# Substitutions in a minibinder against a bacterial PIN domain-containing protein

The target is a bacterial PIN domain-containing protein.

Target sequence: MAWAIDTCVLIDVLDDDPDHGRNSAALLSRKLKAGLVICPVTYIELAPAFNGSAALEEEFLAGLGVDWRQPWTWQDTAAAHRAWEAHIARCRARRALKRPIADVLIGAFARRFDGLVTRNASDFRQIFPSLPMTEPGRS

Starting binder sequence: QKKKILKGMILFWTSFIEWAKENEDDDDDDDEFDEEFVERALKRAEKRFEEKYGDDEEAREFLERMRRR

Predicted complex (target, then binder):
């Protein structure tokens, strides 16, 4: 089907991050045959890395074979709505800090695909325990 | 900005080629990705990068690092 990509993994490749760039590029390349997509939220989060230039951002995404045009759906909203409430309730019960709502939106989107590529799988697993996830550098 | 984009493309396609070489005997479908297409994509990105940034010492070091992989 395809794998959704979290923002941090794309930034690792774009910046040739000394700690993560190689491993993130390797993981994305292994998923290329299955397909690579991003959530509209991820598209938005990438904007500062390209100084707001949609043309440069889209050139990068196209160069890696990433599909950025997958629509947000009402099904995604409903899934995010349920996940957000459950997450907040859990944080209150445990006196834990809540994750940014962007994580909830990205995770909700990703569950319509094969899974999520992220360096923060533990954060996403708290919110979406059944979501398949892959992290760079797992050997 | 173009420098970062081209570097990212080179890193990505180099990684794809390394993965494909490690998995040569897993190819059950020979019409989805061919090695020549991927190599052309990498060479195109490298050519663009070298043409624009070839005088930059950091850029030359990056290309050397990628070519050793």
């Amino acid at each position: 089907m395809a794998w959704a990509i979290d923002t941090c993994v794309l930034i690792d490749v774009l910046d040739d991050d000394p700690d993560h760039g190689r491993n993130s590029a390797a993981l994305l390349s292994r998923k290329l045959k299955a397909g690579l997509v991003i959530c509209p939220v991820t598209y938005i989060e990438l904007a500062p890395a390209f100084n707001g230039s949609a043309a440069l951002e889209e050139e990068f995404l196209a160069g890696l074979g990433v599909d950025w045009r997958q629509p947000w759906t009402w099904q995604d909203t409903a899934a995010a709505h349920r996940a957000w409430e459950a997450h907040i309730a859990r944080c209150r019960a445990r006196r834990a800090l809540k994750r940014p709502i962007a994580d909830v939106l990205i995770g909700a989107f990703a569950r319509r695909f094969d899974g999520l590529v992220t360096r923060n799988a533990s954060d996403f697993r708290q919110i979406f325990p059944s979501l398949p996830m892959t992290e760079p550098g797992r050997s | 900005q173009k420098k970062k984009i081209l570097k990212g493309m080179i890193l990505f396609w180099t990684s794809f080629i390394e993965w494909a070489k490690e998995n040569e005997d897993d190819d059950d479908d020979d019409d989805e990705f061919d090695e020549e297409f991927v190599e052309r994509a990498l060479k195109r990105a490298e050519k663009r990068f070298e043409e624009k940034y070839g005088d930059d010492e950091e850029a030359r070091e990056f290309l050397e690092r990628m070519r050793r992989r």

All structures and outcomes described here are computed predictions rather than measurements, and real binding may differ.

## Trial 1: Ser15Glu

Ser15Glu, in the binder's first helix, scores below the starting design. A small hydroxyl side chain gives way to a longer, negatively charged one. Neither version can be placed reliably on the target, so no contact explains the decline. The starting design remains the current lead.

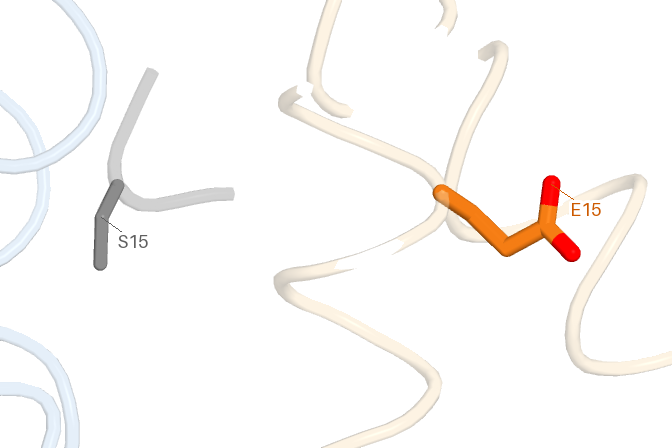
Ser15Glu, with the old binder overlaid on the new pose, the old side chain gray and the new one orange; target residues, blue in close-ups, are too distant to appear here. In every panel, a dashed line is a polar contact in that particular model; the text goes by what most predictions agree on, which may be fewer bonds.

## Trial 2: Lys4Tyr

With Lys4Tyr, near the start of the first helix, the design ranks lower. The substitution exchanges a flexible, positively charged side chain for a neutral aromatic one. The binder's position is uncertain before and after, leaving open whether charge or shape matters.

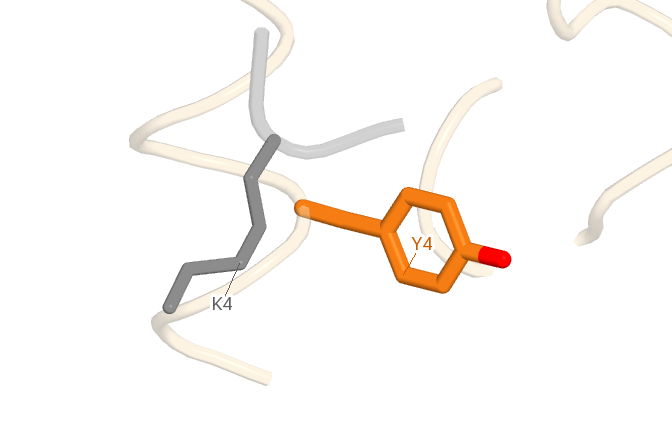
Lys4Tyr, with the old binder superimposed on the new pose and no target residue near enough to show.

## Trial 3: Phe12Leu

Phe12Leu, midway along the first helix, scores below the current lead. Leucine preserves hydrophobic character but is smaller and lacks the flat ring. There are no dependable contacts to compare, although the result suggests that hydrophobicity alone is insufficient here.

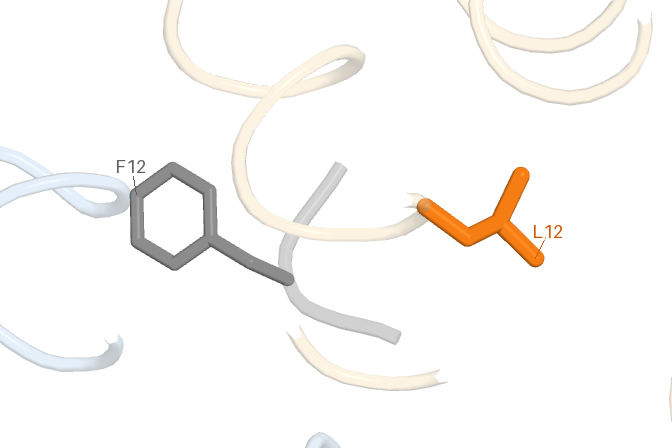
Phe12Leu, with the old binder overlaid on the new pose and no target residue within drawing range.

## Trial 4: Phe12Lys

The modelled interface deteriorates with Phe12Lys. Lysine offers a hydrocarbon stem but ends in a charge that is costly to bury. Loss of the ring may underlie both this result and that of leucine, though the binder's placement remains unresolved.

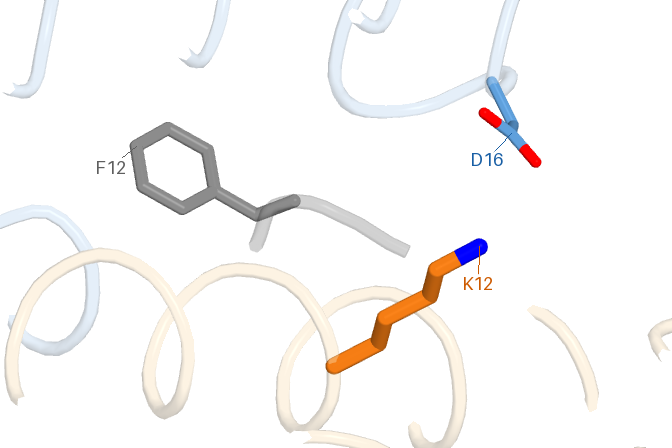
Phe12Lys beside target Asp16, with the old binder laid over the new pose.

## Trial 5: Phe62Ala

Phe62Ala, in the binder's third helix, ranks lower than the current lead. Cutting an aromatic side chain back to a methyl group could loosen the binder's own core. That is conjecture, since neither design adopts a trustworthy position on the target.

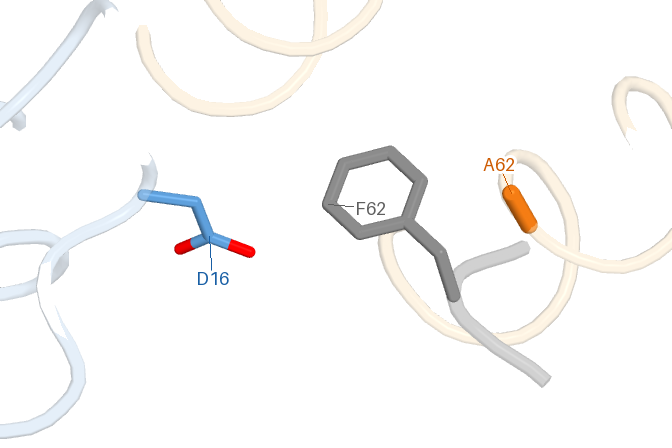
Phe62Ala, shown with target Asp16.

## Trial 6: Lys4Val

Lys4Val scores below the current lead. Valine is short, branched and poorly suited to helices, and the binding arrangement stays undefined. Valine and tyrosine both remove the positive charge, which offers a plausible common cause for their results.

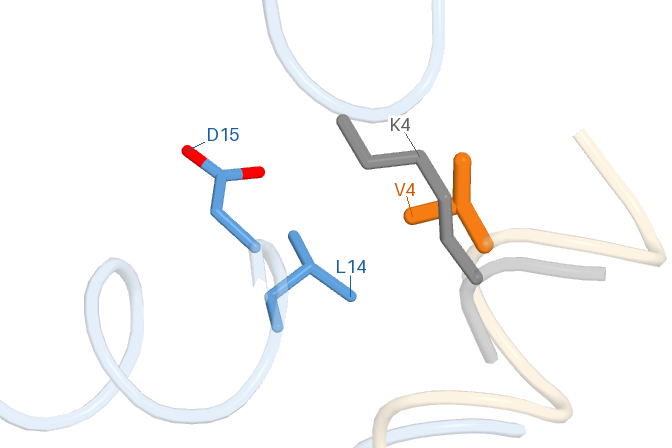
Lys4Val alongside target Leu14 and Asp15.

## Trial 7: Lys2Tyr

Lys2Tyr, at the beginning of the first helix, leaves the ranking essentially unchanged. Whereas the lysine has no reliably assigned partner, the tyrosine rests against target Glu59 and forms a hydrogen bond with it. A chemically reasonable contact thus appears without an overall advantage, and the substitution is not retained.

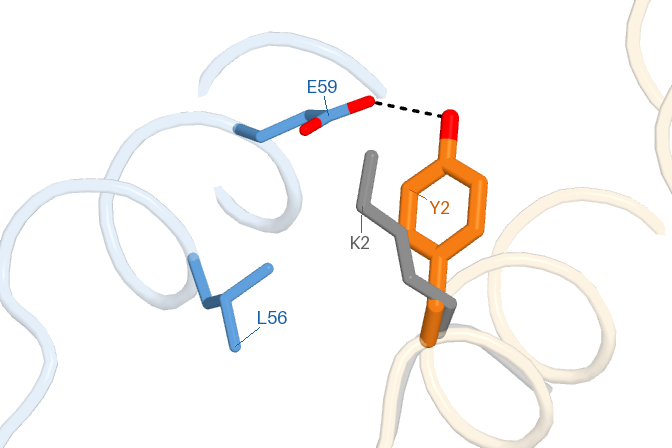
Lys2Tyr with target Leu56 and Glu59.

## Trial 8: Phe12Asn

The design ranks lower with Phe12Asn. A small polar amide replaces the broad nonpolar ring, and again neither binder settles convincingly on the target. The result is consistent with a need for aromatic bulk at this position.

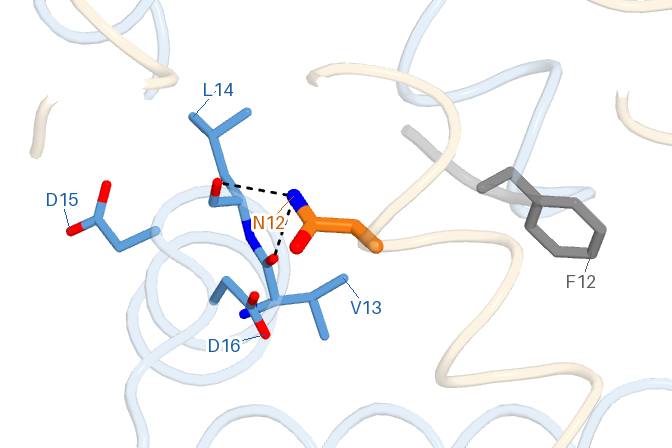
Phe12Asn near target Val13, Leu14, Asp15 and Asp16, with the old binder superimposed on the new pose.

## Trial 9: Phe12Gly

Phe12Gly scores below the current lead. Glycine removes the side chain and tends to destabilize helices. No reliable contacts are available, but the declines with leucine, lysine, asparagine and glycine together point to the missing phenyl ring.

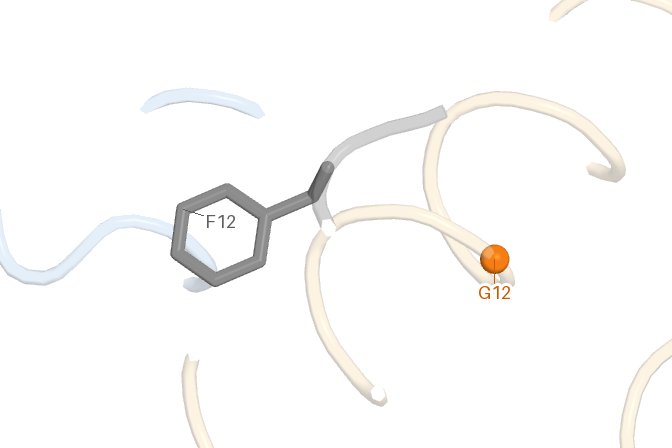
Phe12Gly, with the old binder overlaid on the new pose and no target residue close enough to include.

## Trial 10: Arg69Gln

Arg69Gln, at the binder's C-terminus, ranks about level with the current lead. Glutamine remains polar but drops the positive charge, which appears to matter little while the binder's location is uncertain in both versions. The starting design is kept.

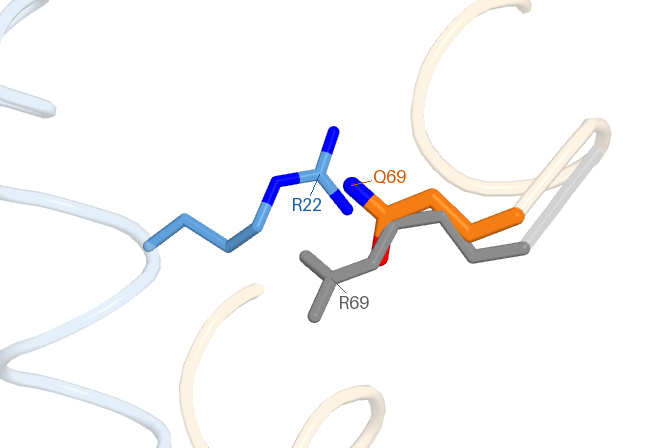
Arg69Gln, shown with target Arg22.

## Trial 11: Gln1Met

The modelled interface improves with Gln1Met, at the binder's N-terminus. With glutamine the binder has no well-defined placement; with methionine it does, and the new side chain nestles against target Phe50 and Leu56. A flexible, nonpolar thioether probably suits this hydrophobic patch better than an amide, which must shed bound water to lie there. The variant becomes the current lead, and Met1 is carried forward.

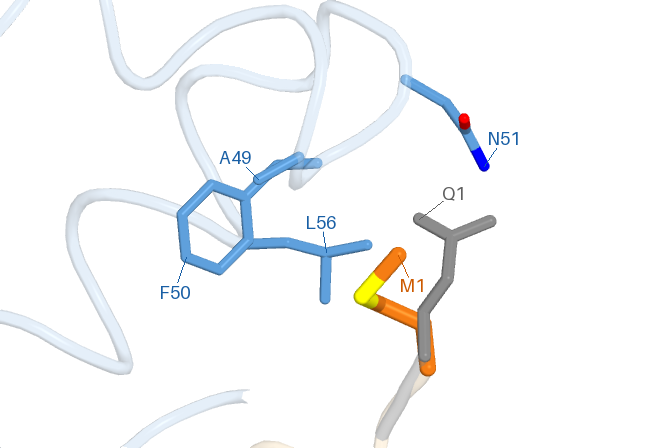
Gln1Met among target Ala49, Phe50, Asn51 and Leu56.

## Trial 12: Lys4Thr

Lys4Thr scores below the new lead. Binder Lys4 lies against target Leu14 and Asp15 and forms a salt bridge with the aspartate. With threonine, the binder can no longer be positioned reliably. Loss of the charge pair is a likely cause and would also fit the tyrosine and valine results, although those arise in a design without a defined pose.

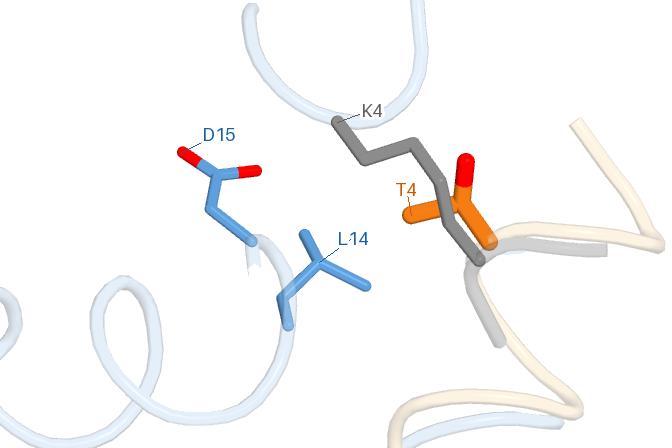
Lys4Thr beside target Leu14 and Asp15.

## Trial 13: Phe33Tyr

Phe33Tyr, in the second helix, makes no appreciable difference to the ranking. The phenylalanine leans on target Leu32 and Lys33, whereas the tyrosine, with its added hydroxyl, keeps no consistent contact. Packing from this position therefore seems dispensable. The current lead retains Phe33.

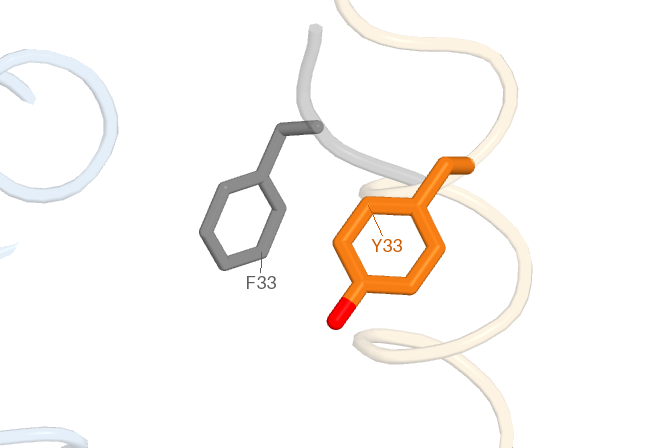
Phe33Tyr, with the old binder laid over the new pose and no target residue near enough to draw.

## Trial 14: Leu11Asp

With Leu11Asp, in the first helix, the modelled interface deteriorates. The leucine covers target Gly21 and Ala25, small helical residues that leave room for a bulky nonpolar partner. The aspartate variant loses its defined placement, plausibly because a short carboxylate side chain covers this surface poorly and is costly to withdraw from water. Repulsion from nearby target Asp16 may contribute.

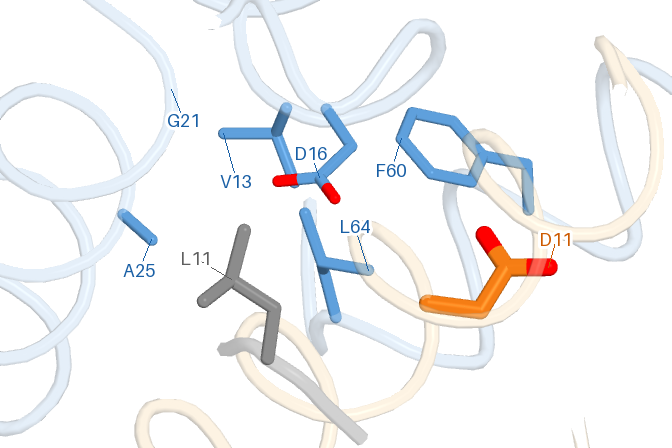
Leu11Asp, with the variant overlaid on the earlier pose among target Val13, Asp16, Gly21, Ala25, Phe60 and Leu64.

## Trial 15: Lys2Arg

Lys2Arg scores on a par with the current lead. The lysine lies along target Leu56 and Glu59 and forms a salt bridge with the latter; arginine preserves the bridge but not the close packing. Together with the neutral tyrosine result, this suggests a tolerant position. Lys2 stays.

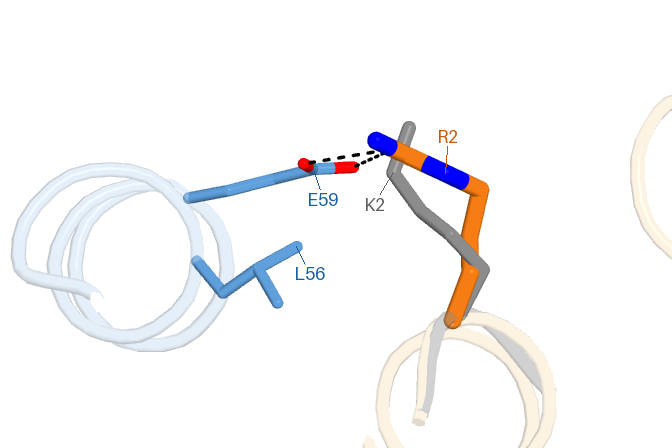
Lys2Arg with target Leu56 and Glu59.

## Trial 16: Asp26Gly

Asp26Gly, in the loop between the first two helices, ranks far higher than the current lead. Neither residue makes a persistent contact with the target, and the interface changes lie elsewhere. In the second helix, binder Asp34 gains a salt bridge with target Lys33, and binder Phe37 settles against target Leu32 and Lys33. Binder Met9 loses contact with target Glu59, as does binder Phe33 with target Leu32. A potentially repulsive approach between binder Arg69 and target Arg22 also disappears.

Position 26 lies within a long acidic stretch. Glycine may ease charge crowding there or permit a turn that seats the second helix better, but the contacts do not establish the mechanism. This design, carrying Met1 and Gly26, becomes the current lead.

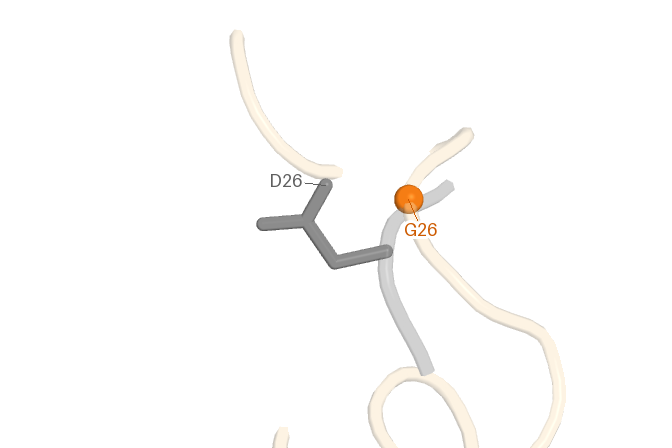
Asp26Gly, with no target residue close enough to appear.

## Trial 17: Asp34Tyr

Asp34Tyr, in the second helix, scores far below the current lead. The aspartate sits against target Lys33 and pairs with its charge, whereas the tyrosine only grazes target Leu32. Binder Phe37 also separates from target Leu32 and Lys33, and binder Arg48 from target Ala62.

New salt bridges link binder Lys7 and Arg65 to target Asp16, and binder Glu18 to target Arg22, but they do not make up the loss. The pattern suggests that Asp34 helps hold the second helix in place, a role that a bulky neutral ring cannot fill. The substitution is discarded.

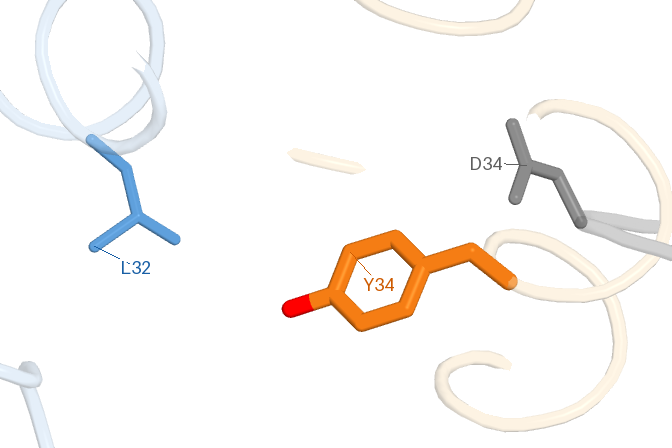
Asp34Tyr near target Leu32, with the old binder superimposed on the new pose.

## The design carrying Gln1Met and Asp26Gly

The best design overall combines Gln1Met and Asp26Gly. It ranks far higher than the starting design, and its interface is predicted with confidence.

Final binder sequence: MKKKILKGMILFWTSFIEWAKENEDGDDDDDEFDEEFVERALKRAEKRFEEKYGDDEEAREFLERMRRR

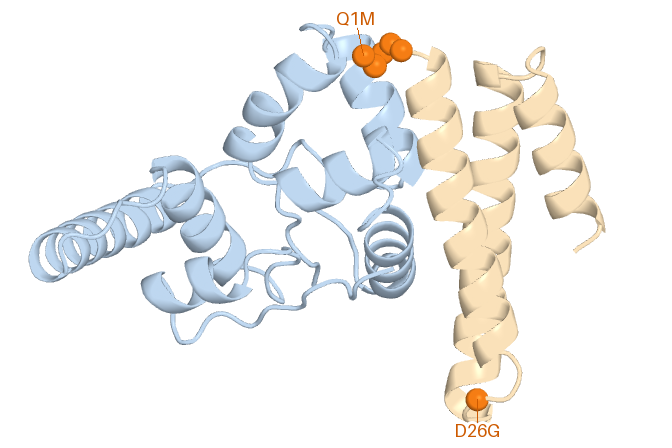
The whole final complex, with the target pale blue, the binder pale orange and the substituted positions, Met1 and Gly26, as orange spheres.

The predictions favor a binder whose first helix presents an extended hydrophobic face. At one end, binder Met1 and Ile5 cover target Phe50 and Leu56, and methionine is preferred to glutamine at the terminus. Binder Leu11 supplies nonpolar bulk over target Gly21 and Ala25. Binder Phe12 meets target Leu28, Ser29, Leu32, Leu36 and Leu64, a leucine-rich site that may explain why phenylalanine outranks every replacement tried. Binder Met9, Trp13, Phe16 and Trp19 extend this face, although, like Ile5, they are not tested by substitution. Binder Ser15 fits against target Ala25 and Ala26, where a small neutral side chain seems more suitable than glutamate.

Around this face, the predictions favor complementary charges: a positive side chain at binder position 4 for target Asp15, and a negative one at position 34 for target Lys33, with binder Phe37 lying alongside. Binder positions 2 and 33 tolerate the alternatives tried. Away from the interface, glycine is strongly preferred to aspartate at loop position 26.

The changes to avoid, on these predictions, are removing the rings of binder Phe12 or Phe62, introducing acidic side chains at positions 11 or 15, and giving up the charges of Lys4 or Asp34, even when new salt bridges form elsewhere.